Designing a minibinder against a bacterial CULT domain protein

The target is a bacterial CULT domain-containing protein, or possibly one domain of it. The site centres on a strand near its N terminus, with neighbouring loops and the C-terminal helix.

Target sequence: MEEKEHTIKQIYVDAELKEKVKVKTELQPDDWLCIACNKKITTDKERFEYNNQTEFQFINPGGFYFDLITFESADGCREIGEPTLEFTWFKGHSWSFAVCSRCSNHLGWKYVGKYSFYGLIKSRLIKGAALFN

Starting 79-residue minibinder: GEYLLYDATVSFDPFLGLYRYTFRFEFNGKEYSVNVIVNPRGLATLAIQFDDIEETEEEQEEAEELAIEIFLEQLAKQN

Modelled complex:
Amino acid sequence: MEEKEHTIKQIYVDAELKEKVKVKTELQPDDWLCIACNKKITTDKERFEYNNQTEFQFINPGGFYFDLITFESADGCREIGEPTLEFTWFKGHSWSFAVCSRCSNHLGWKYVGKYSFYGLIKSRLIKGAALFN
Amino acid sequence: GEYLLYDATVSFDPFLGLYRYTFRFEFNGKEYSVNVIVNPRGLATLAIQFDDIEETEEEQEEAEELAIEIFLEQLAKQN
Repeated sequence: MEEKEHTIKQIYVDAELKEKVKVKTELQPDDWLCIACNKKITTDKERFEYNNQTEFQFINPGGFYFDLITFESADGCREIGEPTLEFTWFKGHSWSFAVCSRCSNHLGWKYVGKYSFYGLIKSRLIKGAALFN
Repeated sequence: GEYLLYDATVSFDPFLGLYRYTFRFEFNGKEYSVNVIVNPRGLATLAIQFDDIEETEEEQEEAEELAIEIFLEQLAKQN
């Protein structure tokens, strides 16, 4: 089967003002995007292994399931609040909320301790590869 | 410029509150695929796919501007 090469450009548009907001970036198939606004958040090359895993399933005190992917960096996030150890899923690592820096959608948590990494909620991300399937 | 629009769809995700516009267009003998997500506040992220062919920066910019124009026309029809 012949593999077809593509270039994907991403452009931000303010639909209410009918104006182009000139931020252009090239997307790769292995980029992870915010599900709420498609901002590029991180990429698979940033996956971080914690205890030989990069994907984890946790339940919070309220009983909600989270399927997390861990990344060493997530340049599309910003963090909110002071880090806390309370209820941390990664022993010895404090956490703060990590949100999409463009639309503020909650994407996961930044962890700081022996390591510094992000745990991002898989269901709140989409892959660049999925945009044109 | 003149173009041919086809495969235009719009969908709404009530859980996320997002609109998705997808369409293809033919312009100057080349075909382009477009995917747009619009959030409730009108922030839109447009992705345009170029085939693996030689295009100048000017030709890419022209196609990008046309894709935005087409999206805005599709958005206006949604009212």

The binder's fifth strand pairs with the target through backbone hydrogen bonds running from target Thr7 to Ala15. The binder's helix lies against target Ile11, Val13 and nearby lysines, while its fourth strand meets target Leu131 and Phe132.

All structures here are predicted, and the binding outcomes are computed from them, not measured. Each mutant is built on and compared with the reference, the best design so far, initially the starting one.

Does T45F/F50T/E61D gain or lose affinity? It loses a great deal of predicted affinity. In the reference, binder Thr45 nestles against target Gln10, Tyr12 and Asn38 and hydrogen-bonds to Arg102 and the Cys37 backbone. Phenylalanine may be too bulky there, but the mutant has no reliable bound structure to confirm it.

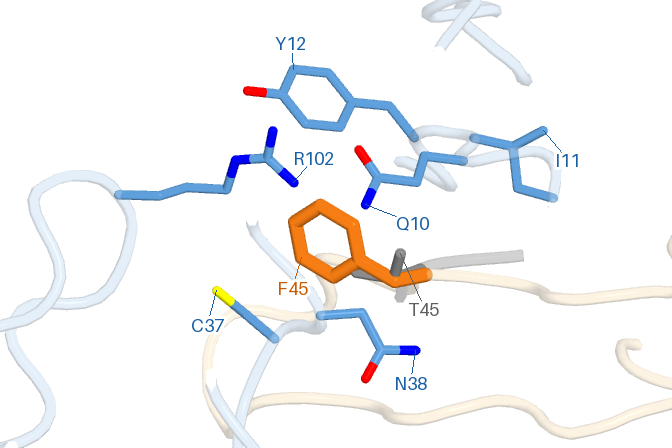
T45F, with the old side chain gray, the new one orange, and target residues including Tyr12, Cys37 and Arg102 blue. Only one of the repeated predictions is pictured each time, with dashes for its possible hydrogen bonds; only those that persist from model to model count as bonds in the text.

If the budget covers only better binders, does L16W/A44L/Q60E/I68V qualify? No, predicted binding drops steeply. Binder Ala44 and Ile68 both rest on target Val13, and binder Leu16 on target Ile35. Resizing them together may spoil the fit, though the new contacts cannot be established.

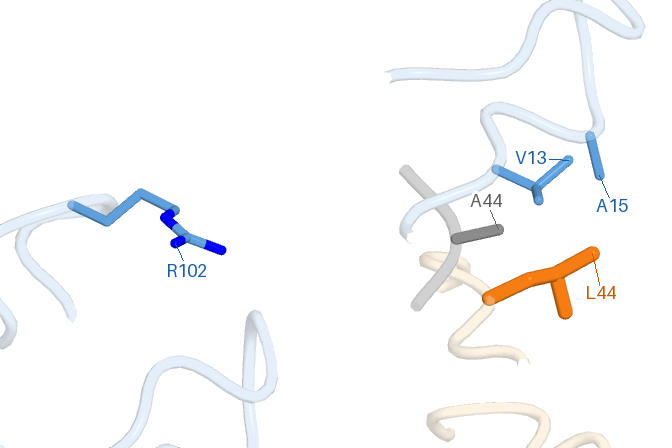
A44L with target Val13, Ala15 and Arg102.

Should we expect L46R/I48A/F50V/L75I to improve the binder? No, expect a large decline, with no dependable docking. Binder Leu46, Ile48 and Phe50 pair with target Ile11, Lys9 and Thr7. Those bonds use the backbone, but adding charge and removing hydrophobic bulk could unsettle the strand that presents them.

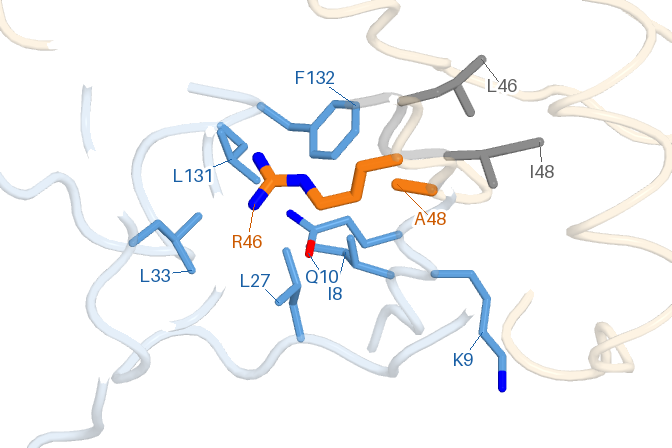
L46R/I48A laid onto the reference pose, with target Ile8, Lys9, Gln10 and Phe132.

Would T45G/F71Y/L72Y be worth keeping? No, modelled binding declines sharply, and the binder's placement is uncertain. Glycine removes the side chain that meets target Gln10 and Tyr12, and tends to loosen strands. The helix replacements, at positions near target Val13 and Lys18, may also contribute.

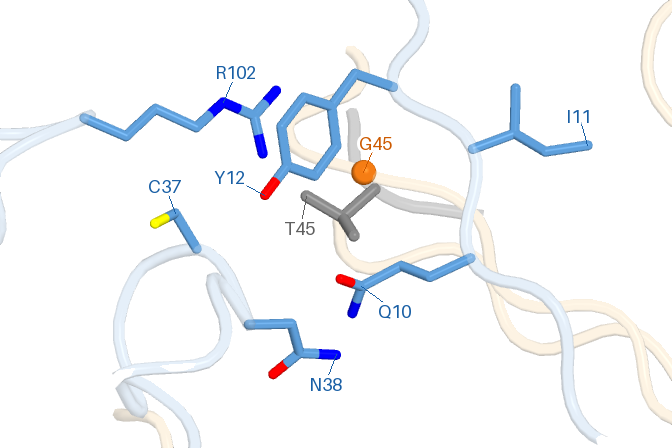
T45G laid onto the reference pose, with target Gln10, Tyr12 and Asn38.

Is A44D/T45D/I48L/D52E affinity-enhancing, affinity-reducing or neutral? It is predicted to be strongly reducing, and yields no credible complex. Binder positions 44 and 45 normally lie against target Val13 and Tyr12. Burying adjacent carboxylates there is probably costly, even with target Arg102 nearby.

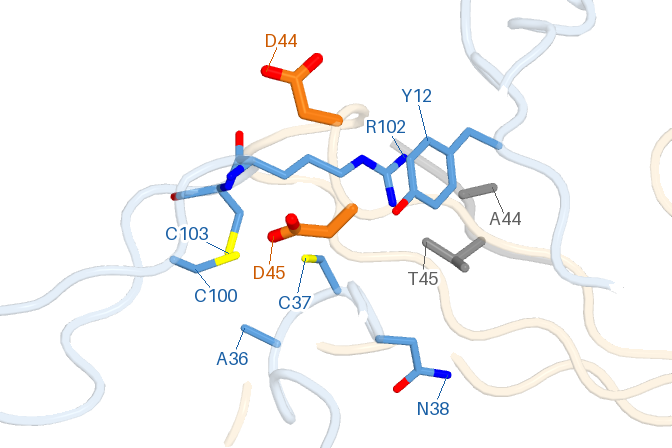
A44D/T45D laid onto the reference pose, with target Tyr12, Cys37 and Arg102.

Does affinity rise or fall with L16V/F50Y/E61L? It falls a long way in the prediction. Leucine cannot keep binder Glu61's salt bridges to target Lys20 and Lys24, and the other replacements alter side chains touching target Ile35 and Lys9. With no trustworthy structure, the cause remains open.

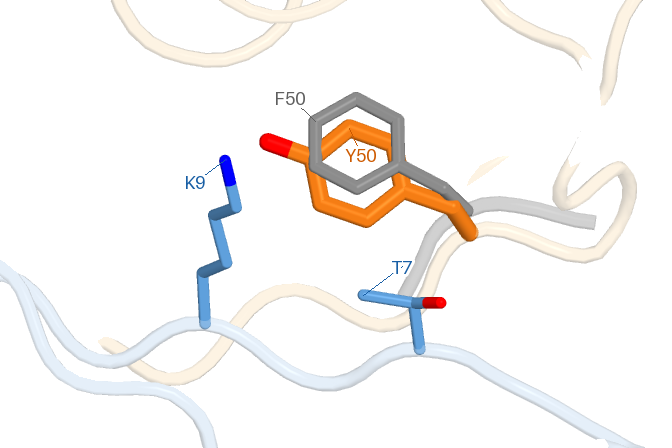
F50Y with target Thr7 and Lys9.

Does A44D/T45D/I48R/Q49P earn a place among improved binders? No, computed binding is far weaker, with no settled arrangement. Besides the paired aspartates, it brings proline into the pairing strand, where binder Gln49 touched target His6, Ile8 and Phe132. Proline lacks a backbone NH and could distort that strand.

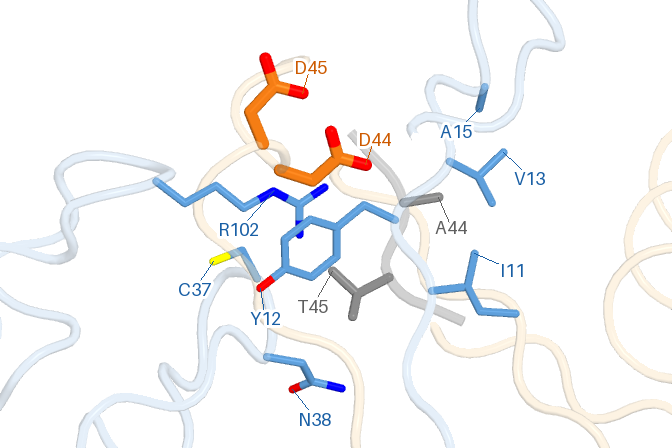
A44D/T45D laid onto the reference pose, with target Tyr12, Val13 and Arg102.

If we introduce A47G/D52E, should binding improve? No, a severe decline is expected. Binder Ala47 touches target Phe132, and binder Asp52 pairs with the backbone of target Glu5. Glycine may cost both packing and strand rigidity, but the modelled complex is too uncertain to tell.

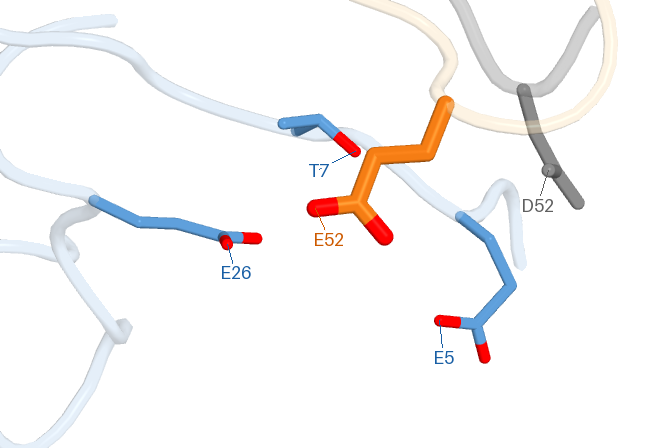
D52E laid onto the reference pose, with target Glu5, Thr7 and Glu26.

Is E61Y/L75F worth adopting? No, predicted binding declines. Binder Tyr61 only grazes target Lys20, Lys22 and Lys24, giving up the glutamate's salt bridges. Binder Phe75 keeps the contact with target Ala15, and binder Ile68 gains one with target Ile11. Lost charge pairing is a plausible cause, though it is not isolated.

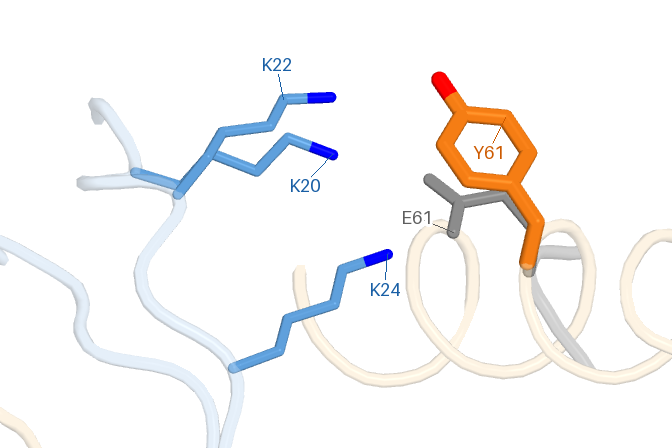
E61Y with target Lys20, Lys22 and Lys24.

How should R41L/E64R/L72K be classified? As strongly affinity-reducing in the model, which finds no convincing placement. Binder Glu64 had a salt bridge to target Lys24, and binder Leu72 leaned on target Lys18. Positive charges at these positions probably repel this lysine-rich surface.

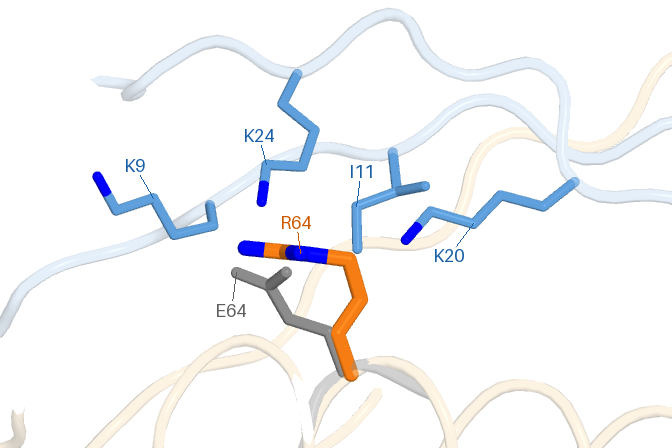
E64R laid onto the reference pose, with target Lys9, Ile11, Lys20 and Lys24.

Does I37S/F50Q/D52Y/E64Q gain or lose affinity? It is predicted to lose heavily. Polar side chains replace binder Ile37 and Phe50, which lay against target Asn38 and Lys9, and the charge paired with target Lys24 disappears. Any of these could matter, as the new contacts are unresolved.

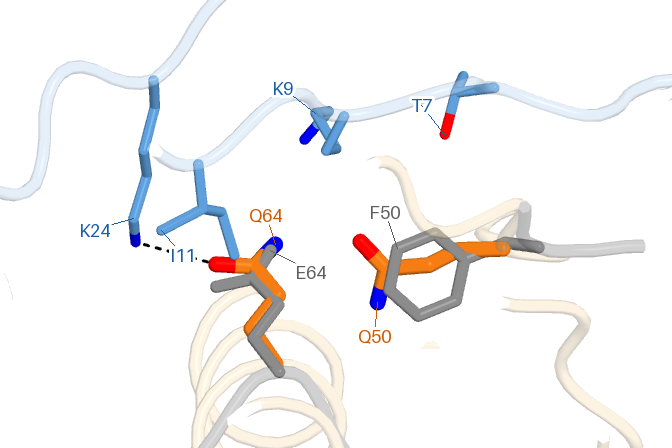
F50Q/E64Q with target Thr7, Lys9, Ile11 and Lys24.

Would L16W/S33W/I37S make a shortlist of stronger binders? No, predicted binding goes far down, with no clear docking. Tryptophans may crowd target Ile35 and Phe132, where binder Leu16 and Ser33 fitted, while serine offers target Asn38 less surface than isoleucine did.

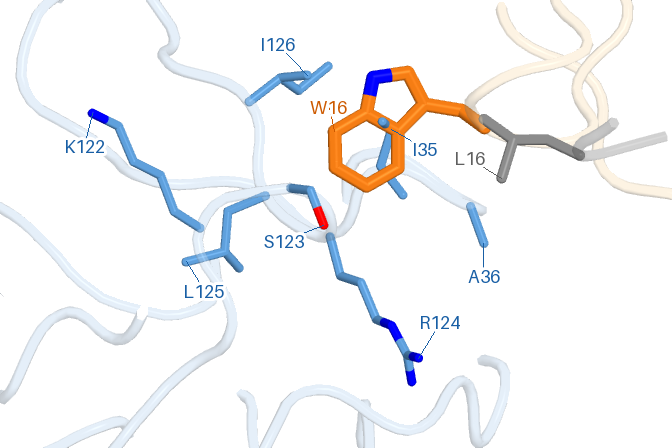
L16W laid onto the reference pose, with target Ile35, Ala36 and Arg124.

Should we expect an improvement from L43E/A47N/L75V? Yes, improvement is expected, and this mutant becomes the reference. Binder Asn47 keeps alanine's contact with target Phe132, reaches Leu131 and hydrogen-bonds to Gln10, suggesting that a small amide suits this partly polar spot. Binder Glu43 only brushes target Val13, and binder Val75 loses leucine's contact with target Ala15. Elsewhere, binder Arg20 and Asp51 gain hydrogen bonds to the target's Ile35 backbone and His6, while binder Ala44 loses its bond to target Arg102. No single replacement can take the credit.

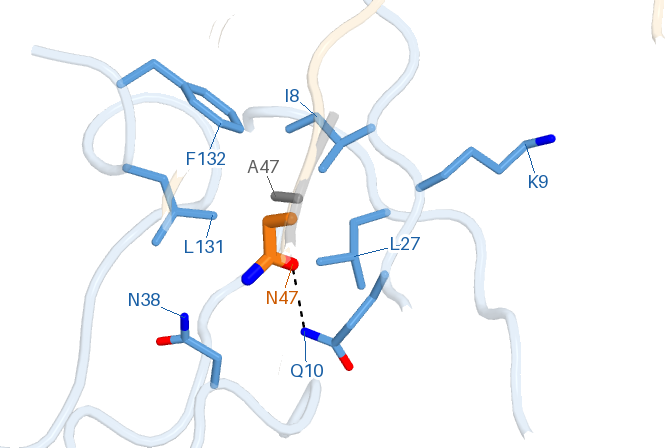
A47N with target Gln10, Asn38, Leu131 and Phe132.

Would T22R/R41D be worth keeping? Yes, modelled binding improves, and both replacements join the reference. Binder Arg22, on the third strand, lightly touches target Leu131, where threonine had no lasting contact. Loop residue Asp41 gives up arginine's faint contact with target Glu16. These changes explain little, so the benefit may be indirect: binder Glu43 now forms a salt bridge with target Arg102, although binder Arg20 loses its hydrogen bond.

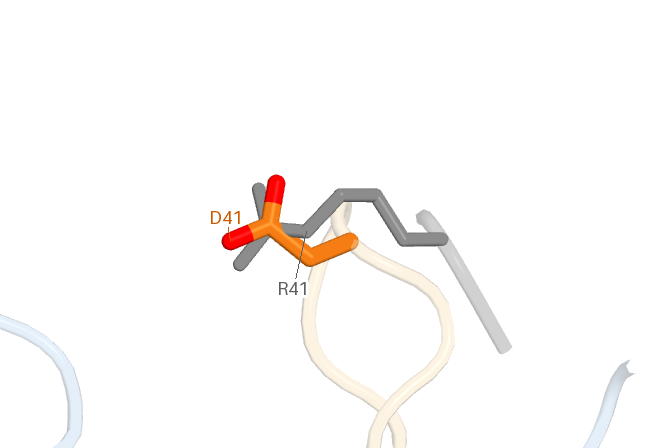
R41D, with no target residue close enough to draw.

Is T45D/I48R/D51E enhancing, reducing or neutral? It greatly reduces computed affinity, leaving no reliable complex. Aspartate again occupies the snug position against target Gln10 and Tyr12, and arginine replaces a binder isoleucine that lay on target Lys9. Buried charge and repulsion are both plausible.

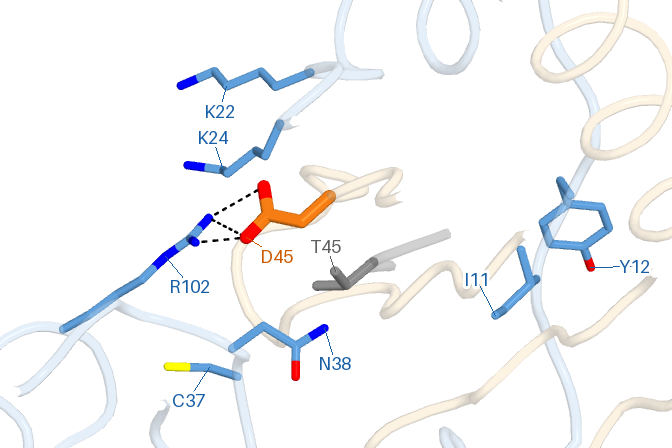
T45D with target Tyr12, Cys37, Asn38 and Arg102.

Does R22T/V34I/T45D/Q49P raise or lower affinity? It lowers predicted affinity drastically. The binder gives up Arg22 near target Leu131 and takes aspartate and proline into its pairing strand. The bound geometry is unclear, but every mutant containing T45D has fared badly, always alongside other replacements.

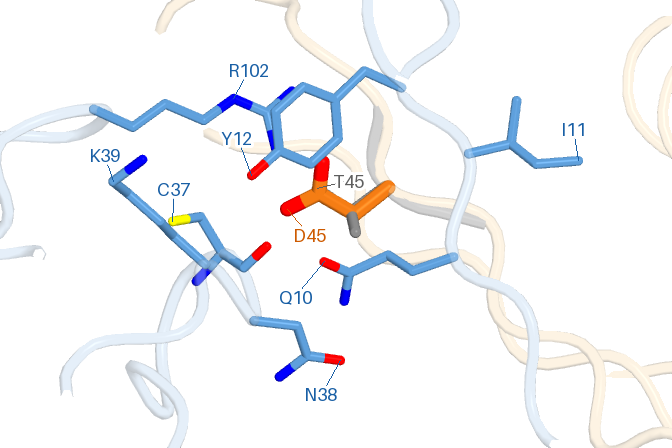
T45D laid onto the reference pose, with target Gln10, Tyr12 and Arg102.

On a budget reserved for gains, does I48M/F50V/L72P qualify? No, modelled binding falls sharply. The binder shifts, and the replaced positions lose their hold on target Thr7, Lys9, Ala15 and Lys18. Binder Asn47 and Glu61 also let go of target Asn38 and Lys24. Proline may disrupt the helix, and the smaller valine may weaken strand packing.

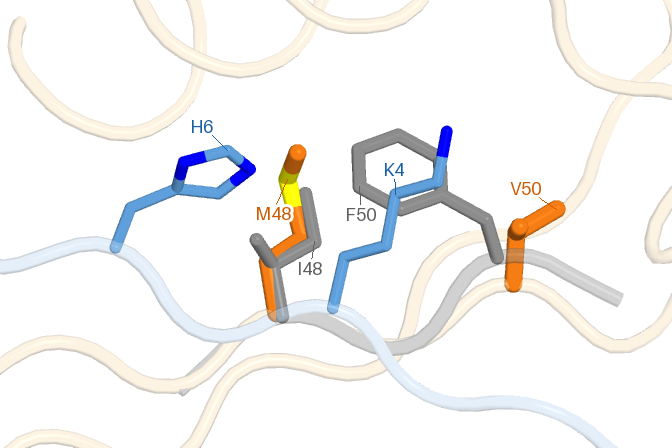
I48M/F50V, with the old binder laid onto the new pose beside target Lys4 and His6.

If we introduce T45V/I48M/Q49L/L72Y, should the binder improve? Yes, improvement is expected, and it becomes the reference. Binder Val45, shaped like threonine, stays against target Gln10 and Tyr12 without the old hydrogen bonds. Binder Met48 keeps the backbone pairing with target Lys9, and binder Leu49 retains target Phe132 but not His6 or Ile8. Binder Tyr72 preserves packing against target Ala15 and Lys18 and adds a hydrogen bond to the Asp14 backbone, while binder Arg22 gains one to the target's Asn133 backbone. Both I48M and L72Y also appeared in losing mutants, a reminder that a combination's result cannot be assigned to each member.

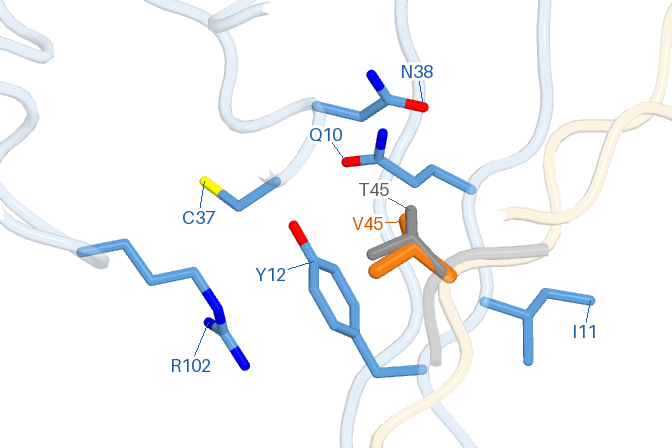
T45V with target Gln10, Tyr12, Cys37 and Arg102.

This mutant is the best overall, with far better predicted binding than the start. It carries T22R/R41D/L43E/T45V/A47N/I48M/Q49L/L72Y/L75V.

Final sequence: GEYLLYDATVSFDPFLGLYRYRFRFEFNGKEYSVNVIVNPDGEAVLNMLFDDIEETEEEQEEAEELAIEIFYEQVAKQN

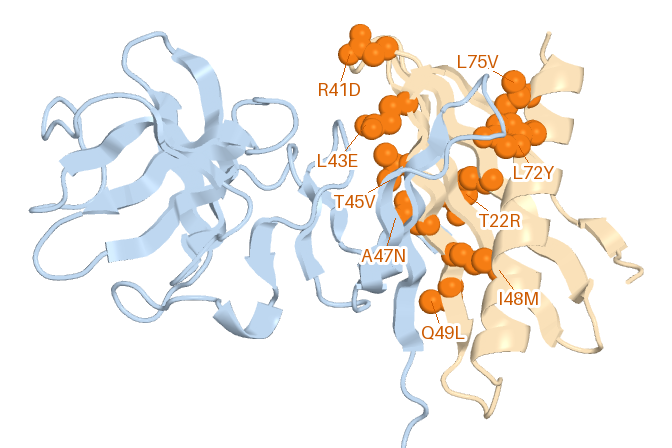
The final complex, with the target pale blue, the binder pale orange and side chains that differ from the start as orange spheres.

The predictions favor, above all, an intact binder strand whose positions 42, 44, 46, 48 and 50 pair with the target backbone. Side-chain preferences are inferences, since replacements always came in groups. Along that strand they point to alanine at 44, compact branched threonine or valine at 45, sizeable hydrophobic residues at 46 and 48, and phenylalanine at 50. Binder Glu43 complements target Arg102, and binder Asn47 bonds to target Gln10 and Asn38.

Around the strand, the favored binder holds the target's C terminus with Arg22, Ser33, Asn35 and Leu49, and covers the target loop from Ile35 to Asn38 with its aliphatic Leu16, Leu18 and Ile37. Its helix offers acidic Glu64 to target Lys24, and sets Ile68, Phe71 and Tyr72 against target Ile11, Val13 and Ala15. The predictions argue against proline in the pairing strand or helix, glycine at binder positions 45 and 47, bulk or aspartate at 44 and 45, and positive charge facing the target's lysines.